# Mutations in a helical minibinder against flagellar FliJ

The starting design is a 64-residue minibinder whose two helices, joined by a short loop, lie against a mostly helical face of the flagellar FliJ protein. All structures and binding changes described here are predictions from a computational model, and none has been observed in an experiment.

Target sequence: MLPCPESDDVAVRQDALRREMKARLRADLRKAMKDRCNIETKVIRVLVAAIDNAEAPSVEAGDTASVHHDFLSGLAEVERPLLSRSRVRHILSTEVQERERAAAELERLEEMDRAEALRAEALIARRYIE

Starting binder: DALRRFMEESNREYDRNLAQLRRKIEEKRGGVSPEQRRRAYSALAALYDRFRRNFQAVYDASQQ

Backbone model:
């Protein structure tokens, strides 16, 4: 007698949120290109590619499509129903963390201009984490 | 085409950044432990590797 109605609503809502995120990124990309913001354009293109790649090749545990994702996803089949906000958040968080880590190492080596650029990229990516 | 040019341009920039990092590490030998050297190079290389893989996959999908 006790139904489980929330799973369908959650999946639909998560898919809508993912589509909205991709639309936001594409709109921001167009604005950044129009305004000639090179750093923003670069970062947004990277984020879109990372999200598209995680969505397309991991749908099945296919041998070819998931070769480079097997290590990252671990249990890709289980994560497929959750390829939504939490998956996108993880992808974006990874992009932020890697840039901040590299920036810190560059700062120790007095490569301040490059480190600052990476930190700026991380800030741009962080805008989309939620 | 625009995607391929972006990939190629970014790869060249990344290769330059890695080469400069390697040179800086050699100049600061005494100030950078072997582990820190490995972490610095690995952190930047991992960032660029993910970029290359992601765009290569998108490019390959567009070829189909």
């Amino acid at each position: 007698m006790l139904p489980c109605p929330e799973s369908d609503d959650v999946a639909v809502r998560q898919d809508a949120l993912r589509r909205e995120m991709k639309a936001r990124l594409r709109a921001d990309l167009r604005k950044a290109m129009k305004d000639r913001c090179n750093i923003e354009t670069k970062v947004i293109r990277v984020l879109v590619a990372a999200i598209d790649n995680a969505e397309a090749p991991s749908v099945e545990a296919g041998d070819t499509a998931s070769v480079h994702h097997d290590f990252l996803s671990g249990l890709a089949e289980v994560e497929r129903p959750l390829l939504s906000r939490s998956r996108v958040r993880h992808i974006l968080s990874t992009e932020v963390q890697e840039r901040e880590r590299a920036a810190a190492e560059l700062e120790r080596l007095e490569e301040m201009d490059r480190a600052e650029a990476l930190r700026a990229e991380a800030l741009i990516a962080r805008r989309y984490i939620e | 085409d625009a995607l391929r040019r972006f990939m190629e341009e970014s790869n060249r920039e990344y290769d330059r950044n890695l080469a400069q990092l390697r040179r800086k590490i050699e100049e600061k030998r005494g100030g950078v432990s072997p582990e820190q050297r490995r972490r610095a190079y690995s952190a930047l290389a991992a960032l660029y590797d993910r970029f290359r893989r992601n765009f290569q996959a998108v490019y390959d999908a567009s070829q189909q």

The binder's first helix runs from the target's Lys42 and Arg45 toward its Arg114 and Glu111. In the loop, binder Val32 rests on target Leu109. The second helix returns along the target's Ala102, Glu98 and Glu95, and ends over its Val46, Ala49 and Asn53. Each mutant is made from the running best and compared with it.

## Charged residues along the target face

K24R changes binder Lys24, which lies against Glu111 in a target loop. Predicted affinity holds about level, and the starting design remains the running best. Arg24 adds a salt bridge to that glutamate, and binder Gln20 settles against target Arg114, but these contacts bring no clear benefit.

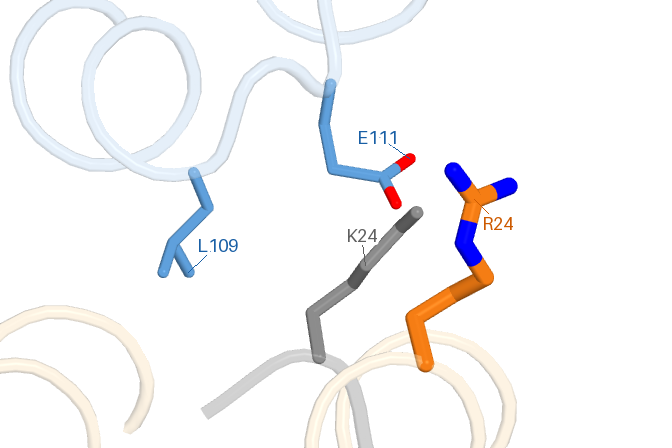
K24R, with the old side chain in gray, the new one in orange, and target Leu109 and Glu111 in blue. Here and below, any dashes link polar atoms that lie close in one sampled model; a bond that most other predictions lack is treated as absent in the text.

F6E replaces binder Phe6, whose ring rests on target Lys42 and Arg45. The mutation is expected to hurt and is dropped. The model cannot place this mutant reliably, so its contacts are unknown. Although glutamate complements both charges, a ring lying along the hydrocarbon parts of those side chains may matter more.

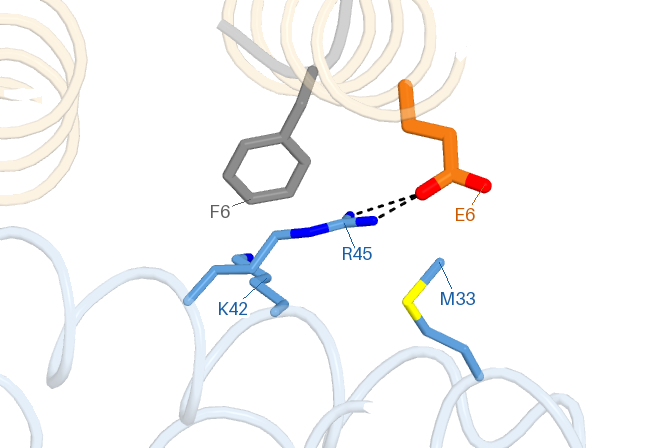
F6E near target Met33, Lys42 and Arg45.

On the binder's second helix, R50N changes Arg50, which touches target Thr94 and Glu98 and forms a salt bridge with target Glu95. Predicted affinity falls, so arginine stays. No dependable bound structure emerges, but a short, neutral asparagine probably lacks the reach and charge for this acidic patch.

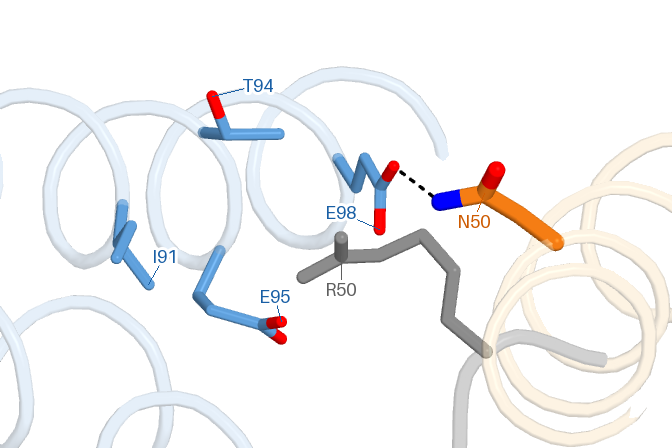
R50N with target Ile91, Thr94, Glu95 and Glu98.

Q20W puts tryptophan in place of binder Gln20, a hydrogen-bond partner of target Arg114. Little change in binding is predicted, and the mutation is set aside. The ring lies against target Glu111 and Arg114, while the hydrogen bond disappears and binder Asn17 loses its packing against that arginine. Gains and losses may cancel.

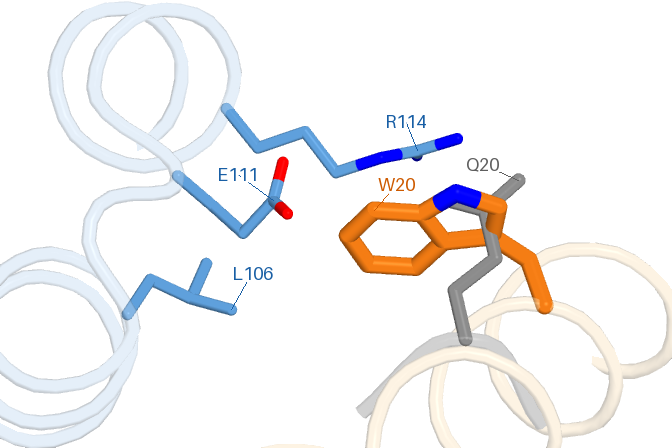
Q20W beside target Leu106, Glu111 and Arg114.

A46E lengthens binder Ala46, which only grazes target Glu98. The computed affinity is essentially unchanged, and alanine is retained. The new glutamate forms a salt bridge with target Arg101, which perhaps only repays the cost of drawing both charges away from water.

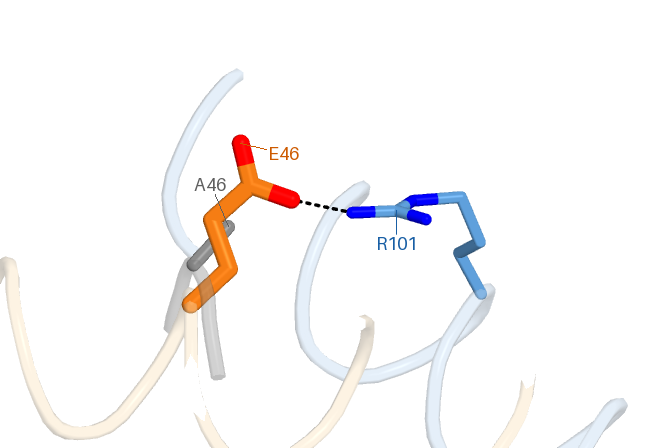
A46E and target Arg101.

## The patch around target Val46 and Ala49

F51T replaces binder Phe51, a second-helix residue that sits on target Val46. Predicted affinity rises, and this mutant becomes the running best. Thr51 still touches the valine, and binder Arg50 now lies near target Arg99, a like-charge pairing that would not ordinarily help. The contacts do not explain the gain, though a smaller side chain may let the helix sit more comfortably.

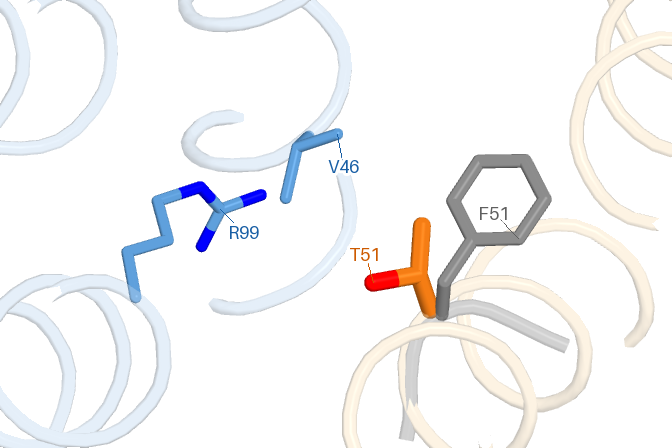
F51T with target Val46 and Arg99.

Farther along that helix, V58M changes binder Val58, which contacts target Ala49. It is expected to make little difference and is not carried forward. Methionine spreads across target Val48, Ala49 and Asp52, but restraining its flexible side chain may offset the wider contact.

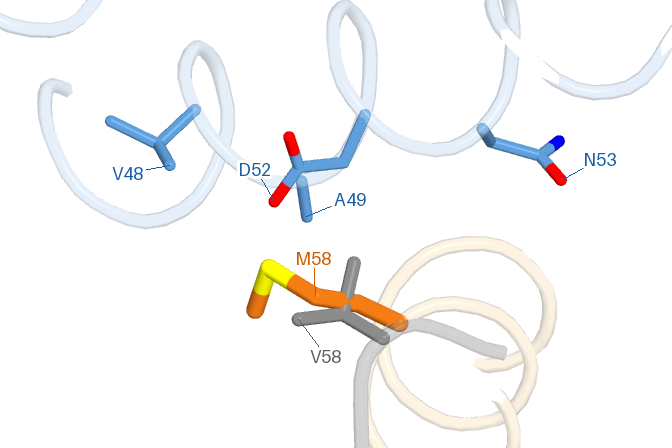
V58M beside target Val48, Ala49, Asp52 and Asn53.

## The binder's turn and the target surface from Arg99 to Glu111

G31R gives a side chain to binder Gly31, which ends the first helix and has no lasting contact with the target. The mutation is expected to help and joins F51T in the running best. Arg31 makes no stable contact either, but binder Lys28 now lies on target Leu109 and forms a salt bridge with target Glu111. The effect seems indirect: replacing a flexible glycine may steady the helix end and position that lysine.

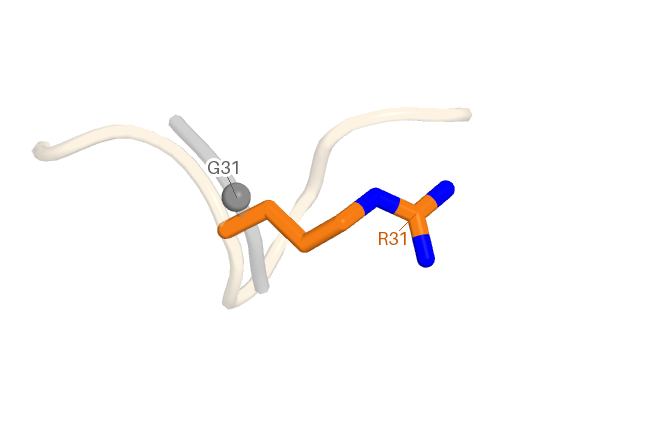
G31R, with no target residue close enough to be drawn.

K28W exchanges that same binder lysine, with its contacts to target Leu109 and Glu111, for tryptophan. Predicted affinity falls sharply, and Lys28 stays. The ring still touches the leucine but cannot form the salt bridge, suggesting that positive charge is an important part of this position's contribution.

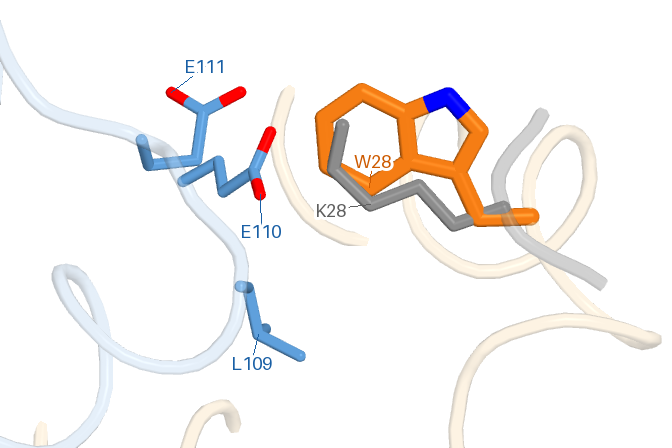
K28W near target Leu109, Glu110 and Glu111.

L47Y alters binder Leu47, which rests on target Arg99 from the middle of the second helix. This is expected to hurt considerably and is discarded. Tyrosine keeps that contact, reaches target Leu118 and hydrogen-bonds to target Glu121. Elsewhere some contacts form, but binder Leu21 leaves target Leu106, binder Ala40 leaves target Glu105, and binder Lys28 switches from target Glu111 to Glu110. The larger ring appears to shift the binder out of its earlier fit.

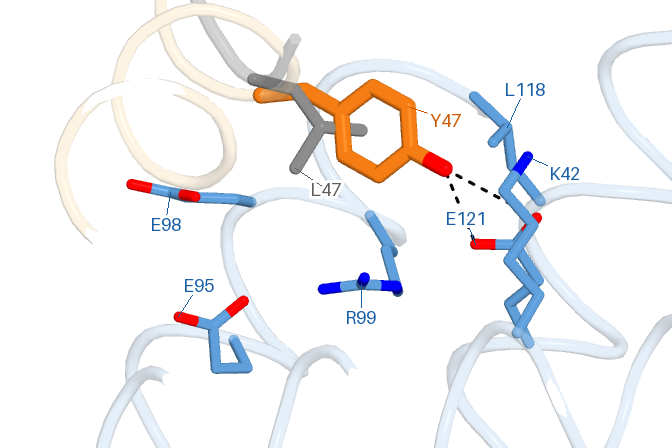
L47Y among target Lys42, Glu95, Glu98, Arg99, Leu118 and Glu121.

K24R is now made alongside F51T and G31R, where binder Lys24 both touches target Glu111 and forms a salt bridge with it. Predicted affinity rises, and the running best takes on Arg24. Arginine makes the same kinds of contact, so these alone do not explain the result. Since this mutation is neutral in the starting design, its broader charged group may pay off only once the other mutations have adjusted the fit.

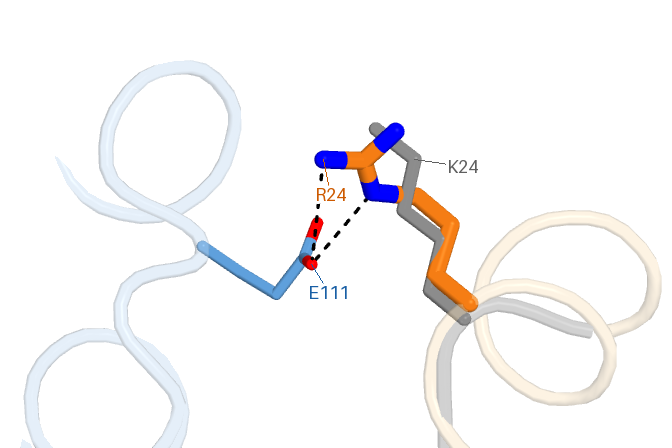
K24R next to target Glu111.

A40R replaces binder Ala40, which sits against target Glu105 and Leu109 early in the second helix. A large fall in predicted affinity rules this mutant out. Arginine gains a salt bridge with the glutamate but also approaches the positive charge of target Arg108. Binder Lys28 trades target Glu111 for Glu110, and binder Val32 loses target Leu109. Crowding and repulsion probably disturb this end of the interface.

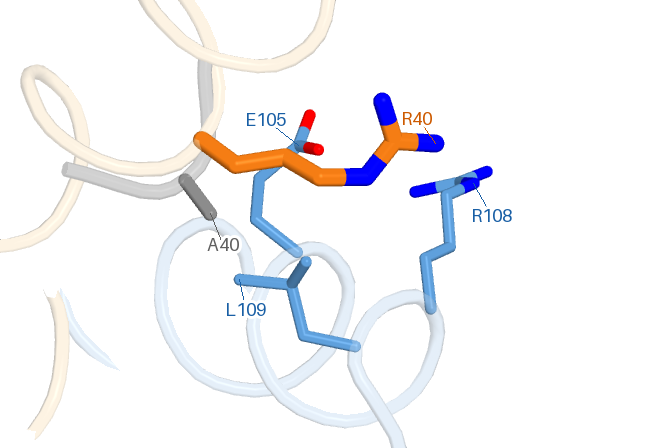
A40R with target Glu105, Arg108 and Leu109.

## The target-facing sides of both binder helices

N54F changes binder Asn54, which touches target Ala49 and hydrogen-bonds to target Asn53. The mutation is expected to hurt, leaving the running best unchanged. Phenylalanine covers target Ala49, Ala50 and Asn53, but the hydrogen bond is gone and binder Val58 loses contact with target Asn53. A compact polar partner seems to suit that asparagine better.

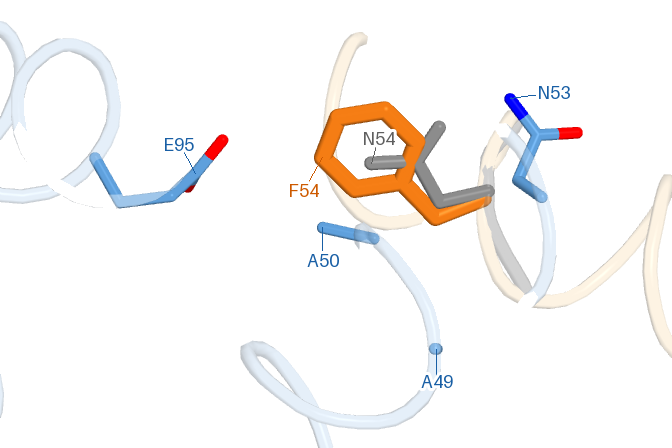
N54F near target Ala49, Ala50, Asn53 and Glu95.

L21R places arginine at binder Leu21, which meets target Leu106 from the first helix. Predicted affinity falls steeply, so leucine is kept. The mutant's placement on the target is too uncertain to read contacts from. A likely cause is the cost of pushing a charge into a hydrophobic contact between leucines.

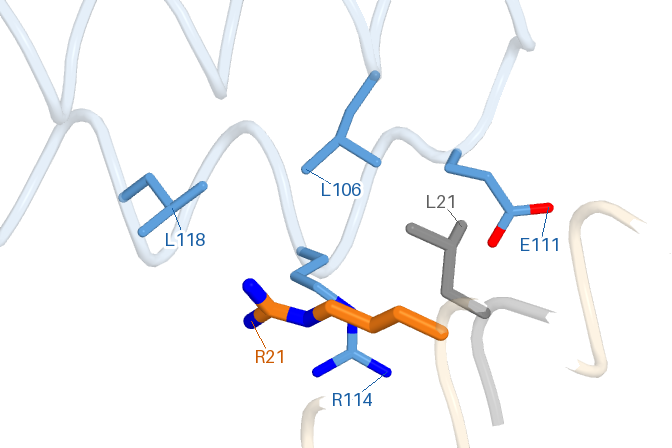
L21R laid onto the earlier design's pose, with target Leu106, Glu111, Arg114 and Leu118.

R50S returns to binder Arg50, which now pairs with target Glu95, lies against target Glu98 and sits near target Arg99. It is expected to hurt badly and is not adopted. Serine loses the salt bridge and only brushes target Glu98. Together with R50N, this suggests that reaching the acidic patch with a positive charge outweighs any repulsion from the neighboring target arginine.

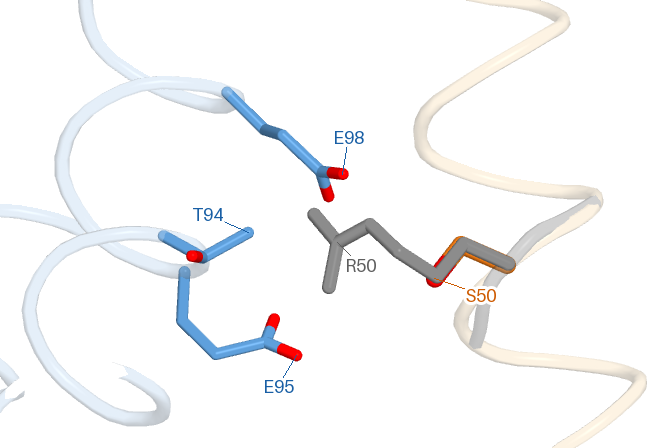
R50S beside target Thr94, Glu95 and Glu98.

F55I replaces binder Phe55, whose ring spans target Arg45, Val46 and Ala49. Predicted affinity rises, and the mutation enters the running best. Ile55 makes only faint contact with target Ala49, while binder Leu44 now reaches target Leu118. As with F51T, removing a bulky ring may allow the second helix to settle better elsewhere.

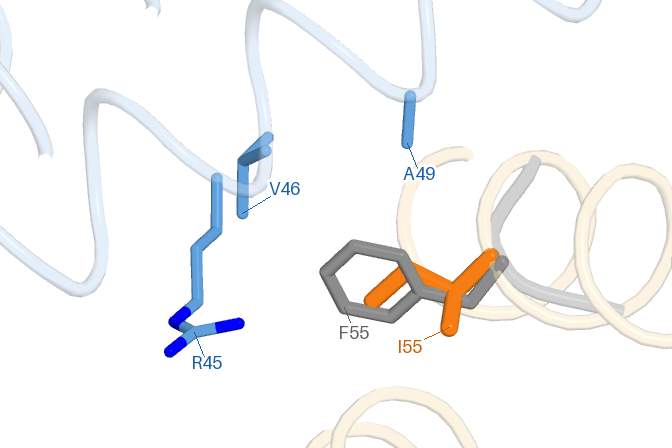
F55I with target Arg45, Val46 and Ala49.

Y14L changes binder Tyr14, a first-helix residue that at this stage only skims target Val46. Predicted affinity falls a long way, and tyrosine is retained. Leucine has no persistent target contact, and binder Leu21 and Leu44 lose target Leu106 and Leu118, respectively. The tyrosine may support the arrangement of the binder's helices, and through it these distant contacts.

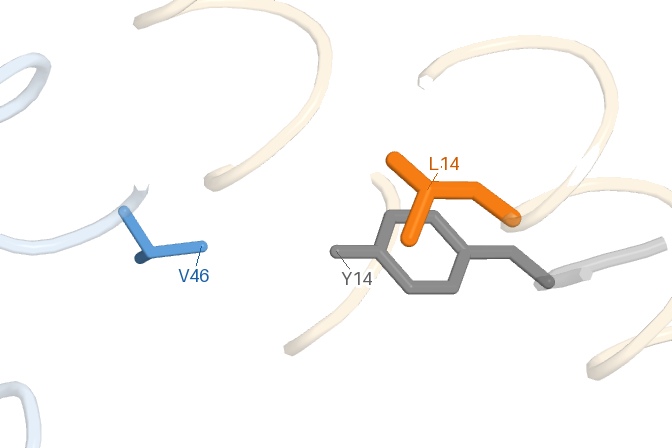
Y14L and target Val46.

## The whole interface

The overall best design carries K24R, G31R, F51T and F55I, and its predicted affinity is far above that of the starting design.

Final binder: DALRRFMEESNREYDRNLAQLRRRIEEKRGRVSPEQRRRAYSALAALYDRTRRNIQAVYDASQQ

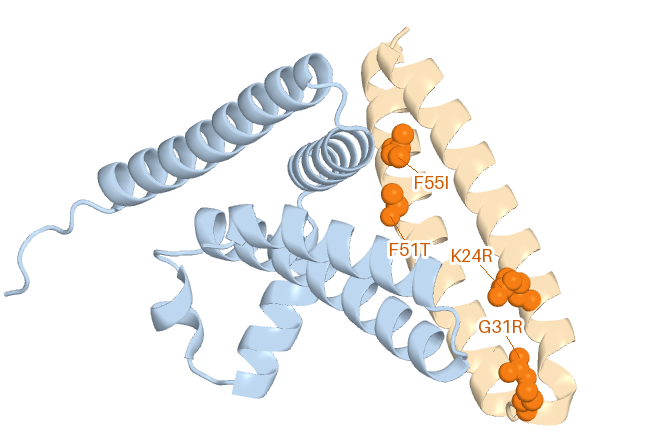
The final complex, with the target in pale blue, the binder in pale orange and the side chains that differ from the start as orange spheres.

The predictions favor long, positive side chains facing FliJ's acidic sites. Binder Arg24 and Lys28 pair with target Glu111, and binder Arg50 pairs with target Glu95 and Glu98. Binder Arg39 and Glu13 also form salt bridges, with target Glu105 and Lys42 respectively, though neither is tested by mutation.

Around these charges, the favored binder has Leu21 against target Leu106, Leu47 against target Arg99, and a small Ala40 beside target Glu105 and Leu109. It keeps the ring of Phe6 on target Arg45 and the polar Asn54 opposite target Asn53. Near target Val46 and Ala49, threonine at binder position 51 and isoleucine at 55 are preferred to phenylalanine. Tyrosine at binder position 14 and arginine at 31 are favored despite little direct contact, possibly because they support the binder's shape.

The predictions argue against removing the charge at binder position 28 or 50, placing glutamate at 6 or arginine at 21, shrinking Tyr14 to leucine, and adding bulk at 40, 47 or 54. Extra local contacts at binder positions 20, 46 and 58 bring no clear predicted gain. What the predictions favor on this target is a side chain that fits its own site while preserving the charge pairs and leucine packing along the rest of the interface.